# Refining an Antibody Against a Winged Helix-Turn-Helix Domain

The surface covered by this antibody Fv spanned helix, strand and loop on a winged helix-turn-helix domain-containing protein from Chloroflexota.

Target sequence: MARKANKNELQRLDDAIGSQPGHKSGFWARRFGWSREKTNRHLTTLNDEGFLYFEDDRGGLHPFDPDE

Starting antibody: VH: QVQLQQSAAELARPGASVKMSCKASGYIFTKFYIHWIKQRPGQGLEWIGYIFAYLDKIEYNQKFRDKTTLTADKSSSTAYMQLSSLTSEDSAVYYCARPAQFYGVFLYWGQGTLVTVSA VL: QAVVTQESALTTSPGETVTLTCRSSTGAITEDQDANWVQEKPDHLFTGLIGGTDLRIPGVPARFSGSLIGDKAALTITGAQTEDEAIYFCALRIDSVRVFGGGTKLTVL

A model of the two together, with the target as the first chain:
Amino acid sequence: MARKANKNELQRLDDAIGSQPGHKSGFWARRFGWSREKTNRHLTTLNDEGFLYFEDDRGGLHPFDPDE
Amino acid sequence: QVQLQQSAAELARPGASVKMSCKASGYIFTKFYIHWIKQRPGQGLEWIGYIFAYLDKIEYNQKFRDKTTLTADKSSSTAYMQLSSLTSEDSAVYYCARPAQFYGVFLYWGQGTLVTVSA
Amino acid sequence: QAVVTQESALTTSPGETVTLTCRSSTGAITEDQDANWVQEKPDHLFTGLIGGTDLRIPGVPARFSGSLIGDKAALTITGAQTEDEAIYFCALRIDSVRVFGGGTKLTVL
């Protein structure tokens, strides 16, 4: 398992969501060539590390700032 | 862990109003939508609407727009639903529900608030 | 208003594979309807199983899977167990409104 590559992939996902909010995780899975399961694991890891998102009523991902 | 604790059962007369609560714990309250669902005996589930406190966004099923008022108090992590102009058709169990972190809309449910409208 | 239709009741046996379906009066179900599956056990014990058509919510047993079959959404239980006896609701997003099906009572004998 490429654990260092996972950290790089996490940063790429966070950056992409921040610059293009409102896409479902399936869009990101296709964009990055990941399975839906891998993409969900990355989103969970990002959330656990304090990079937070909310889902709009269509399931699109947006950055979430709890201080706002 | 995630918990949605709903207020106690209500007994009300026709024409009155009731306001019930859904207190969230174990997560960041503003991060998630809170959905409200009605269940009448022998009938399925009806979606009432949601509130998303982060953006002060509220959506209603049109059927319930004139019946219900959704609010939230961020400081107490509590969502509220008020039912107005009660009739016997409003006798039901009412649930609040929170989505999963990703993809599930109705993962965690409160225990329900029974509303009984009787003359 | 849109109507979401489910089988009213299905019977299966332990170890069997059973598929529950969910149909929309508005047309074919696609990923845009964000099909969700919810389980109700006695006494009003609700929990989510599937969201986004086919994404199993963490903690849900692997025997539950979601899919699209033809124009319908489907919940498949591969190797049903006696504790799976419950009512199963699908919910669809149709024009910004969430619509529940009537629920399928699954009996496991």

Residues are numbered sequentially along each chain. The heavy chain lay across target Leu43, Phe54, Asp57 and Phe64, while the light chain met target Arg36 and Arg58. All structures and effects were computed, and none was confirmed by experiment. Each mutant was built on and compared with the reference, the best design up to that point.

## 1. Threonine in place of heavy Phe102

This mutant was predicted to bind far more weakly than the reference. The CDR-H3 phenylalanine had packed against target Leu43 and Leu61, and with threonine no reliable pose emerged. A short, polar side chain probably could not cover these leucines.

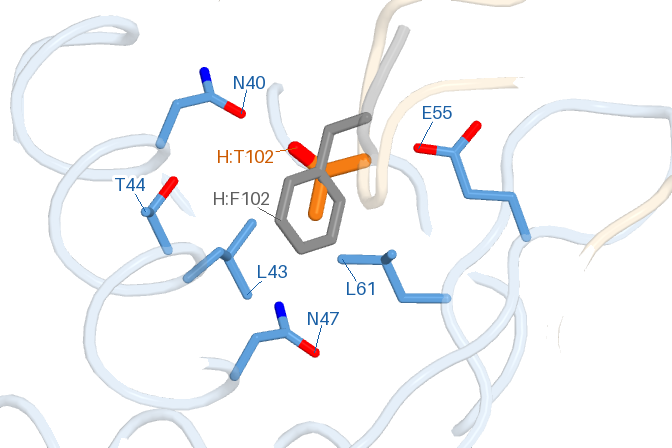
Heavy Thr102 (orange) replaces phenylalanine (gray) near target Leu43 and Leu61 (blue). In every panel, a dashed line is a polar contact in that particular model; the discussion ignores those that don't recur across predictions.

## 2. Arginine in place of heavy Tyr54, aspartate in place of light Glu31

With both mutations applied, predicted binding was greatly reduced. The tyrosine had rested on target Phe54, Phe64 and Glu68 and hydrogen-bonded to the Asp65 backbone, while the glutamate had formed a salt bridge with target Arg36. The mutant could not be placed with confidence, and either loss might have been responsible.

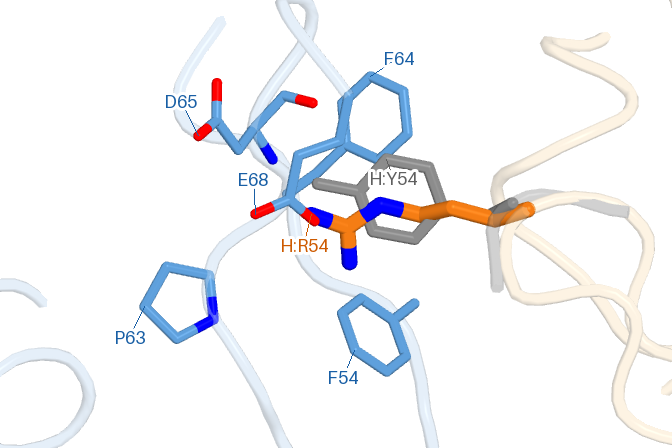
Arginine in place of heavy Tyr54, with target Phe54, Phe64, Asp65 and Glu68.

## 3. Asparagine in place of heavy Phe102, arginine in place of heavy Tyr103

The modelled interface was less stable. Heavy Asn102 made a backbone hydrogen bond to target Glu55 but gave up the leucine packing, and heavy Arg103 only grazed target Asn40, where tyrosine had packed. Polar contact apparently did not compensate for the two lost rings.

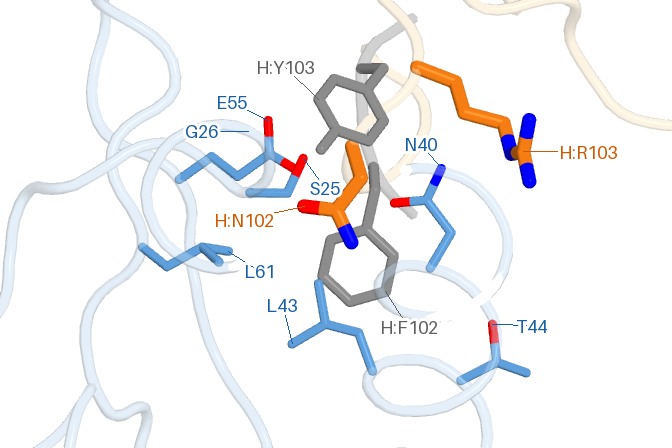
Heavy Asn102 and Arg103, with target Asn40, Leu43, Glu55 and Leu61.

## 4. Arginine in place of heavy Gly104, aspartate in place of light Ser96

This mutant's predicted binding was stronger, and it became the reference. Neither original residue had steadily touched the target. Light Asp96 now formed a salt bridge with target Arg58, light Arg98 hydrogen-bonded to the target Asp57 backbone, and heavy Phe102 reached target Thr44.

These gains perhaps outweighed the new like-charge approaches, of heavy Arg104 to target Lys24 and Arg36 and of light Asp96 to target Asp57. Neither mutation could be credited alone.

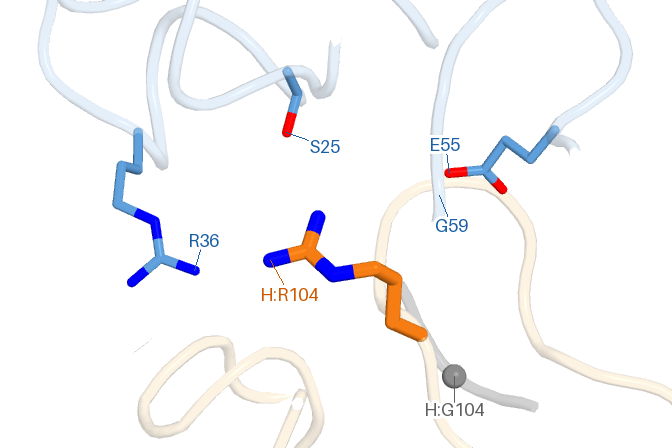
Arginine in place of heavy Gly104, with target Ser25, Arg36, Glu55 and Gly59.

## 5. Methionine in place of heavy Lys31

With methionine in CDR-H1, computed binding was enhanced, and the mutation was carried forward. Lysine had hydrogen-bonded to target Asn47 and packed on Phe64; methionine kept Phe64 and added target Leu52. An uncharged, flexible side chain seemed to suit this hydrophobic patch. Elsewhere, heavy Tyr103 regained target Asn40, while the Thr44 contact and the light Glu31 salt bridge disappeared.

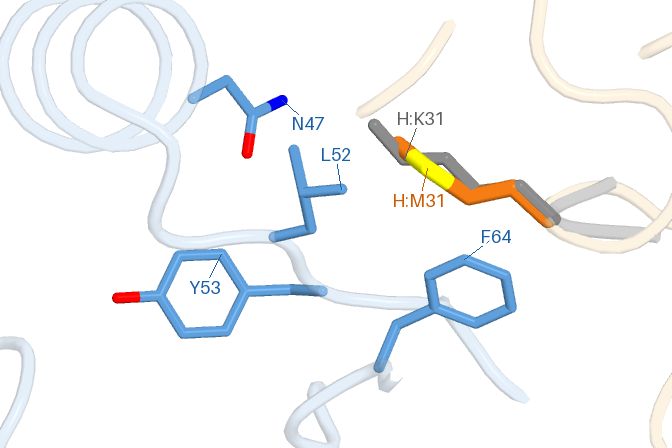
Methionine in place of heavy Lys31, with target Asn47, Leu52 and Phe64.

## 6. Tryptophan in place of heavy Phe102, threonine in place of light Asp34

The predicted interface was much less stable. Tryptophan kept the leucine contacts, spread onto target Tyr53 and hydrogen-bonded to Thr44. However, heavy Gln101 lost its bond to the target Tyr53 backbone, and threonine gave up the aspartate's salt bridge with target Lys24. Crowding by the larger ring, the lost charge pair, or both could have been to blame.

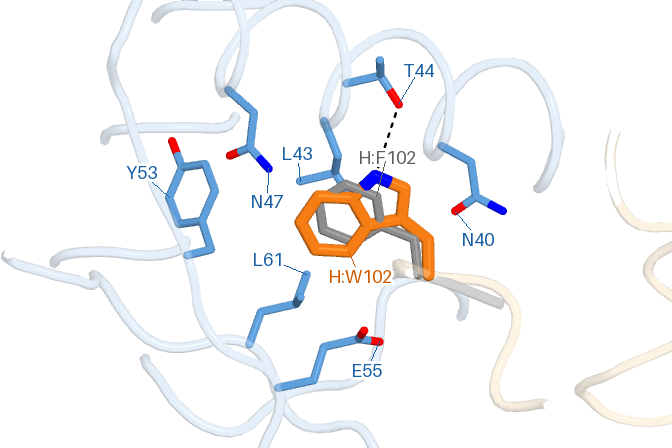
Tryptophan in place of heavy Phe102, with target Leu43, Thr44, Tyr53 and Leu61.

## 7. Asparagine in place of heavy Tyr50, leucine in place of heavy Phe102

This mutant was expected to bind more weakly. Asparagine lost the tyrosine's packing and hydrogen bond with target Asp57, which now lay near the like charge of heavy Glu59. Leucine still reached both target leucines but no longer met Asn47. Packing by heavy Met31 and Tyr103 also diminished, suggesting a looser fit overall.

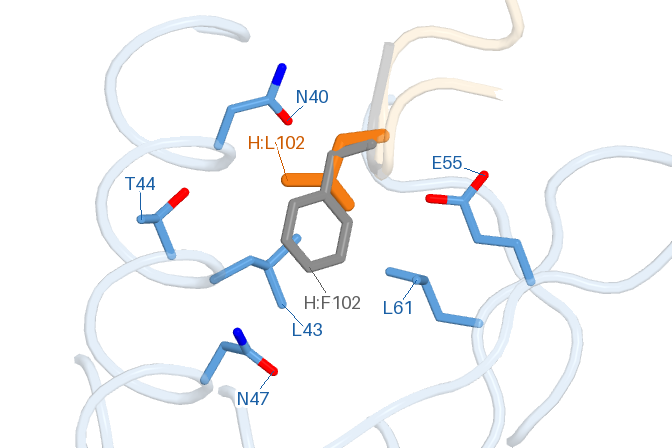
Leucine in place of heavy Phe102, with target Asn40, Leu43, Asn47 and Leu61.

## 8. Leucine in place of heavy Gln101, leucine in place of light Arg93

With these mutations, predicted binding was reduced. Glutamine had hydrogen-bonded to target Asn47 and the Tyr53 backbone, which a leucine side chain cannot do. Light Leu93 abandoned the arginine's packing on target Arg58, and light Asp96 lost its salt bridge there. Fewer like-charge approaches and a restored light Glu31 salt bridge apparently did not make up the difference.

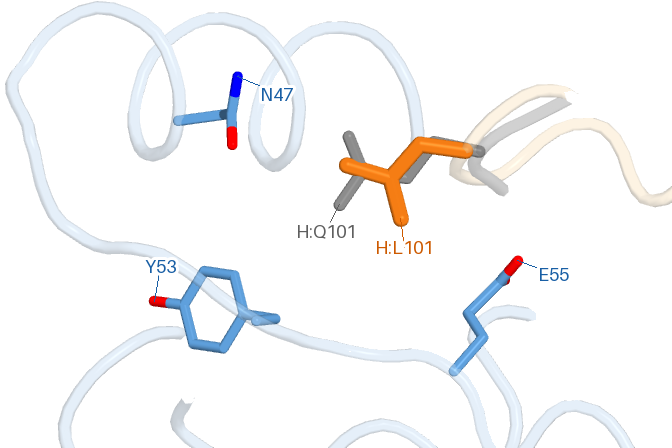
Leucine in place of heavy Gln101, with target Asn47, Tyr53 and Glu55.

## 9. Alanine in place of heavy Lys57

The modelled interface was about as stable as before, and the reference stood. Alanine removed a salt bridge with target Asp57 and made no steady contact of its own. Such a pair may contribute little when water competes for both charges.

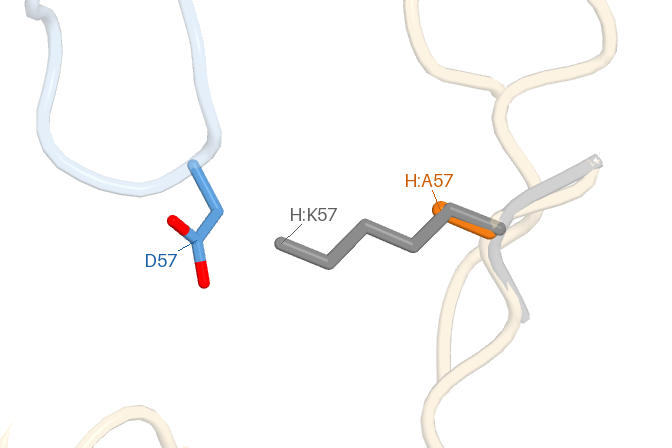
Alanine in place of heavy Lys57, with target Asp57.

## 10. Asparagine in place of heavy Tyr50, asparagine in place of light Asp54

Predicted binding was on par with the reference, which was retained. Light Asn54 replaced a salt bridge to target Arg36 with a hydrogen bond. Heavy Asn50 again lost target Asp57, against which heavy Glu59 now packed despite their like charges. Since the Tyr50 loss was tolerated here, heavy Leu102 was the likelier cause of mutant 7's decline.

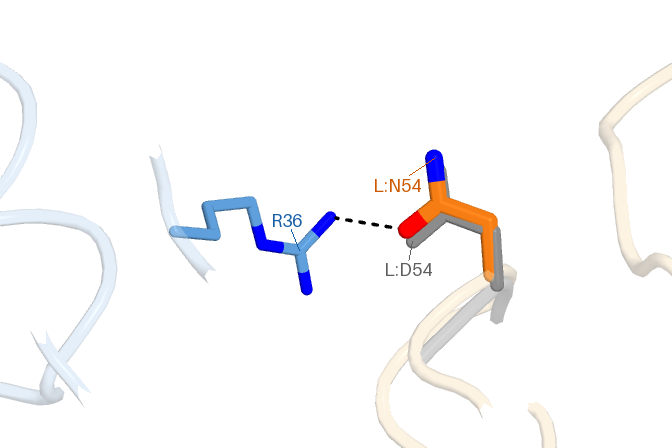
Asparagine in place of light Asp54, with target Arg36.

## 11. Leucine in place of heavy Tyr50, lysine in place of heavy Arg104

With this pair applied, computed binding fell sharply. Leucine scarcely reached target Asp57, heavy Glu59 approached that like charge, and lysine remained near target Lys24. Heavy Tyr54 also lost its bond to the target Asp65 backbone. A nonpolar group beside a carboxylate may have been costly, but the contacts did not explain so large a drop.

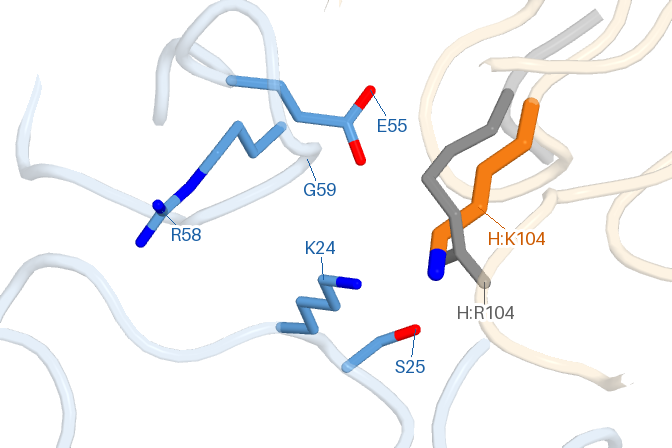
Lysine in place of heavy Arg104, with target Lys24, Glu55 and Arg58.

## 12. Aspartate in place of light Glu31

Predicted stability was essentially unchanged, and the reference stayed. The glutamate by now only brushed target Lys24 and Arg36, and aspartate brushed Lys24 alone. This pointed toward heavy Arg54 as the problem in mutant 2, although the glutamate had still held a salt bridge then.

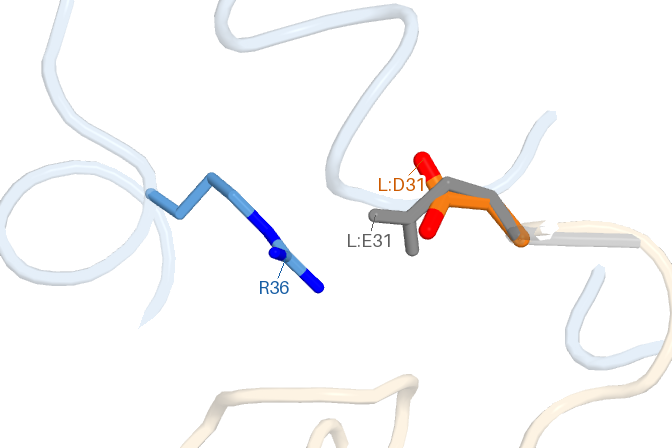
Aspartate in place of light Glu31, with target Arg36.

## 13. Asparagine in place of heavy Tyr33

This mutant was predicted to bind more weakly. Tyrosine had packed along target Asp56 and Asp57 and hydrogen-bonded to the latter's backbone; asparagine, probably too short, made no lasting contact. Light Arg98 took over the salt bridge to target Asp57 from heavy Lys57, evidently without repairing the loss.

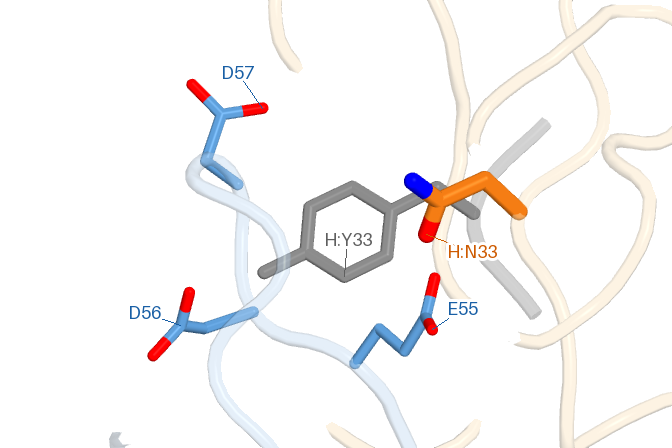
Asparagine in place of heavy Tyr33, with target Glu55, Asp56 and Asp57.

## 14. Tyrosine in place of heavy Phe52

With this mutation, expected binding was greatly reduced. The new ring still packed on target Phe54, but neighboring heavy Tyr54 and Leu55 both lost their hold on it. The added hydroxyl probably disrupted a closely fitted hydrophobic cluster.

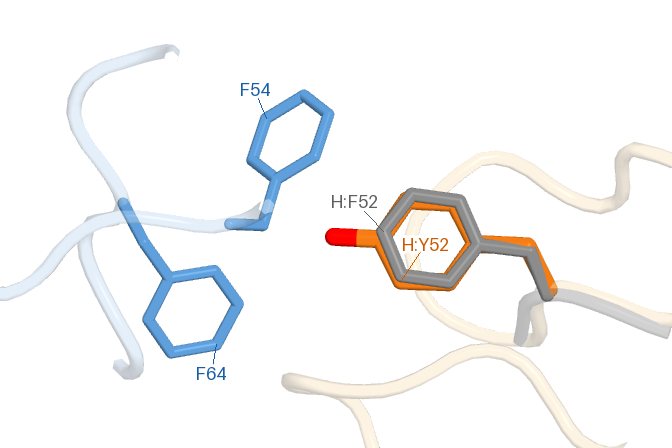
Tyrosine in place of heavy Phe52, with target Phe54 and Phe64.

## 15. Leucine in place of heavy Pro99

The modelled interface was more stable, and this mutant became the reference. Neither residue steadily touched the target, so the effect was presumably indirect, perhaps through a freer CDR-H3 backbone. Light Asp32 gained a salt bridge with target Lys24, and heavy Arg104 no longer lay near that lysine. Heavy Tyr54 lost target Glu68, and light Asp96 lost its salt bridge with target Arg58.

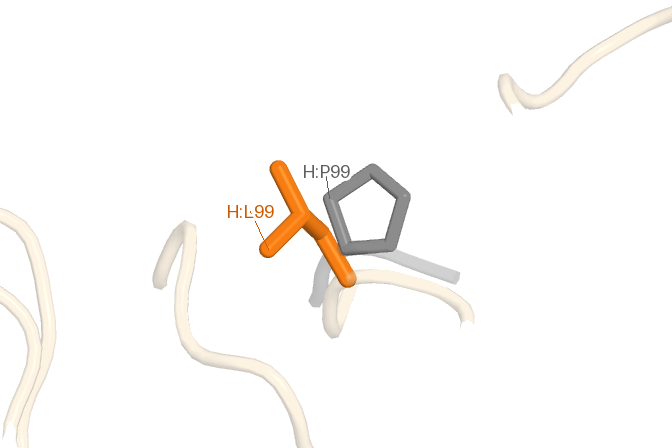
Leucine in place of heavy Pro99, with no target residue close enough to be drawn.

## 16. Asparagine in place of heavy Arg104, aspartate in place of light Glu31

Predicted binding matched that of the reference, which was kept. Asparagine lost the arginine's packing on target Gly59, light Asp31 remained marginal, and the light Asp32 salt bridge vanished. Neither lost contact appeared essential.

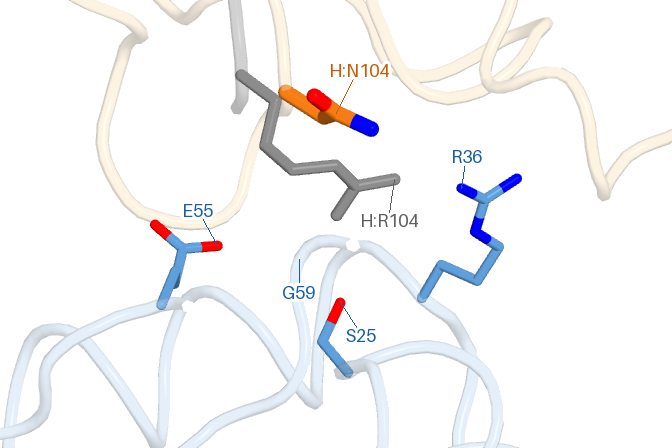
Asparagine in place of heavy Arg104, with target Ser25, Arg36, Glu55 and Gly59.

## The final design

Mutant 15 was the best overall, carrying heavy Met31, Leu99 and Arg104 and light Asp96. Its interface was confidently modelled, and its predicted binding was far stronger than that of the starting antibody.

Final antibody: VH: QVQLQQSAAELARPGASVKMSCKASGYIFTMFYIHWIKQRPGQGLEWIGYIFAYLDKIEYNQKFRDKTTLTADKSSSTAYMQLSSLTSEDSAVYYCARLAQFYRVFLYWGQGTLVTVSA VL: QAVVTQESALTTSPGETVTLTCRSSTGAITEDQDANWVQEKPDHLFTGLIGGTDLRIPGVPARFSGSLIGDKAALTITGAQTEDEAIYFCALRIDDVRVFGGGTKLTVL

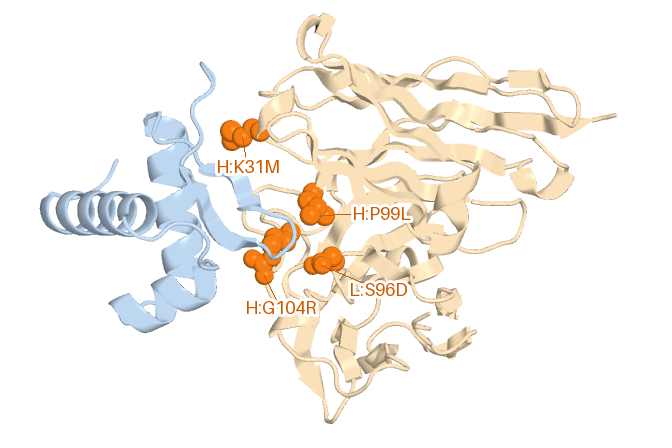
The final complex, with the target pale blue, the antibody pale orange and the mutated side chains as orange spheres.

## What this target wants from a binder

The predictions favored closely fitted hydrophobic packing: heavy Phe102 against target Leu43 and Leu61, heavy Phe52 with Tyr54 and Leu55 around target Phe54, and heavy Met31 on target Leu52 and Phe64. They also favored heavy Tyr33 along target Asp56 and Asp57, leucine at heavy 99, and possibly the hydrogen bonds of heavy Gln101.

Several charged contacts were more negotiable, including those of heavy Lys57 and light Asp54. The changes to avoid were a hydroxyl on heavy Phe52, a short side chain at heavy 33, and replacement of heavy Phe102. Every mutant altered at that last position fared worse in the predictions, although only threonine was tested alone.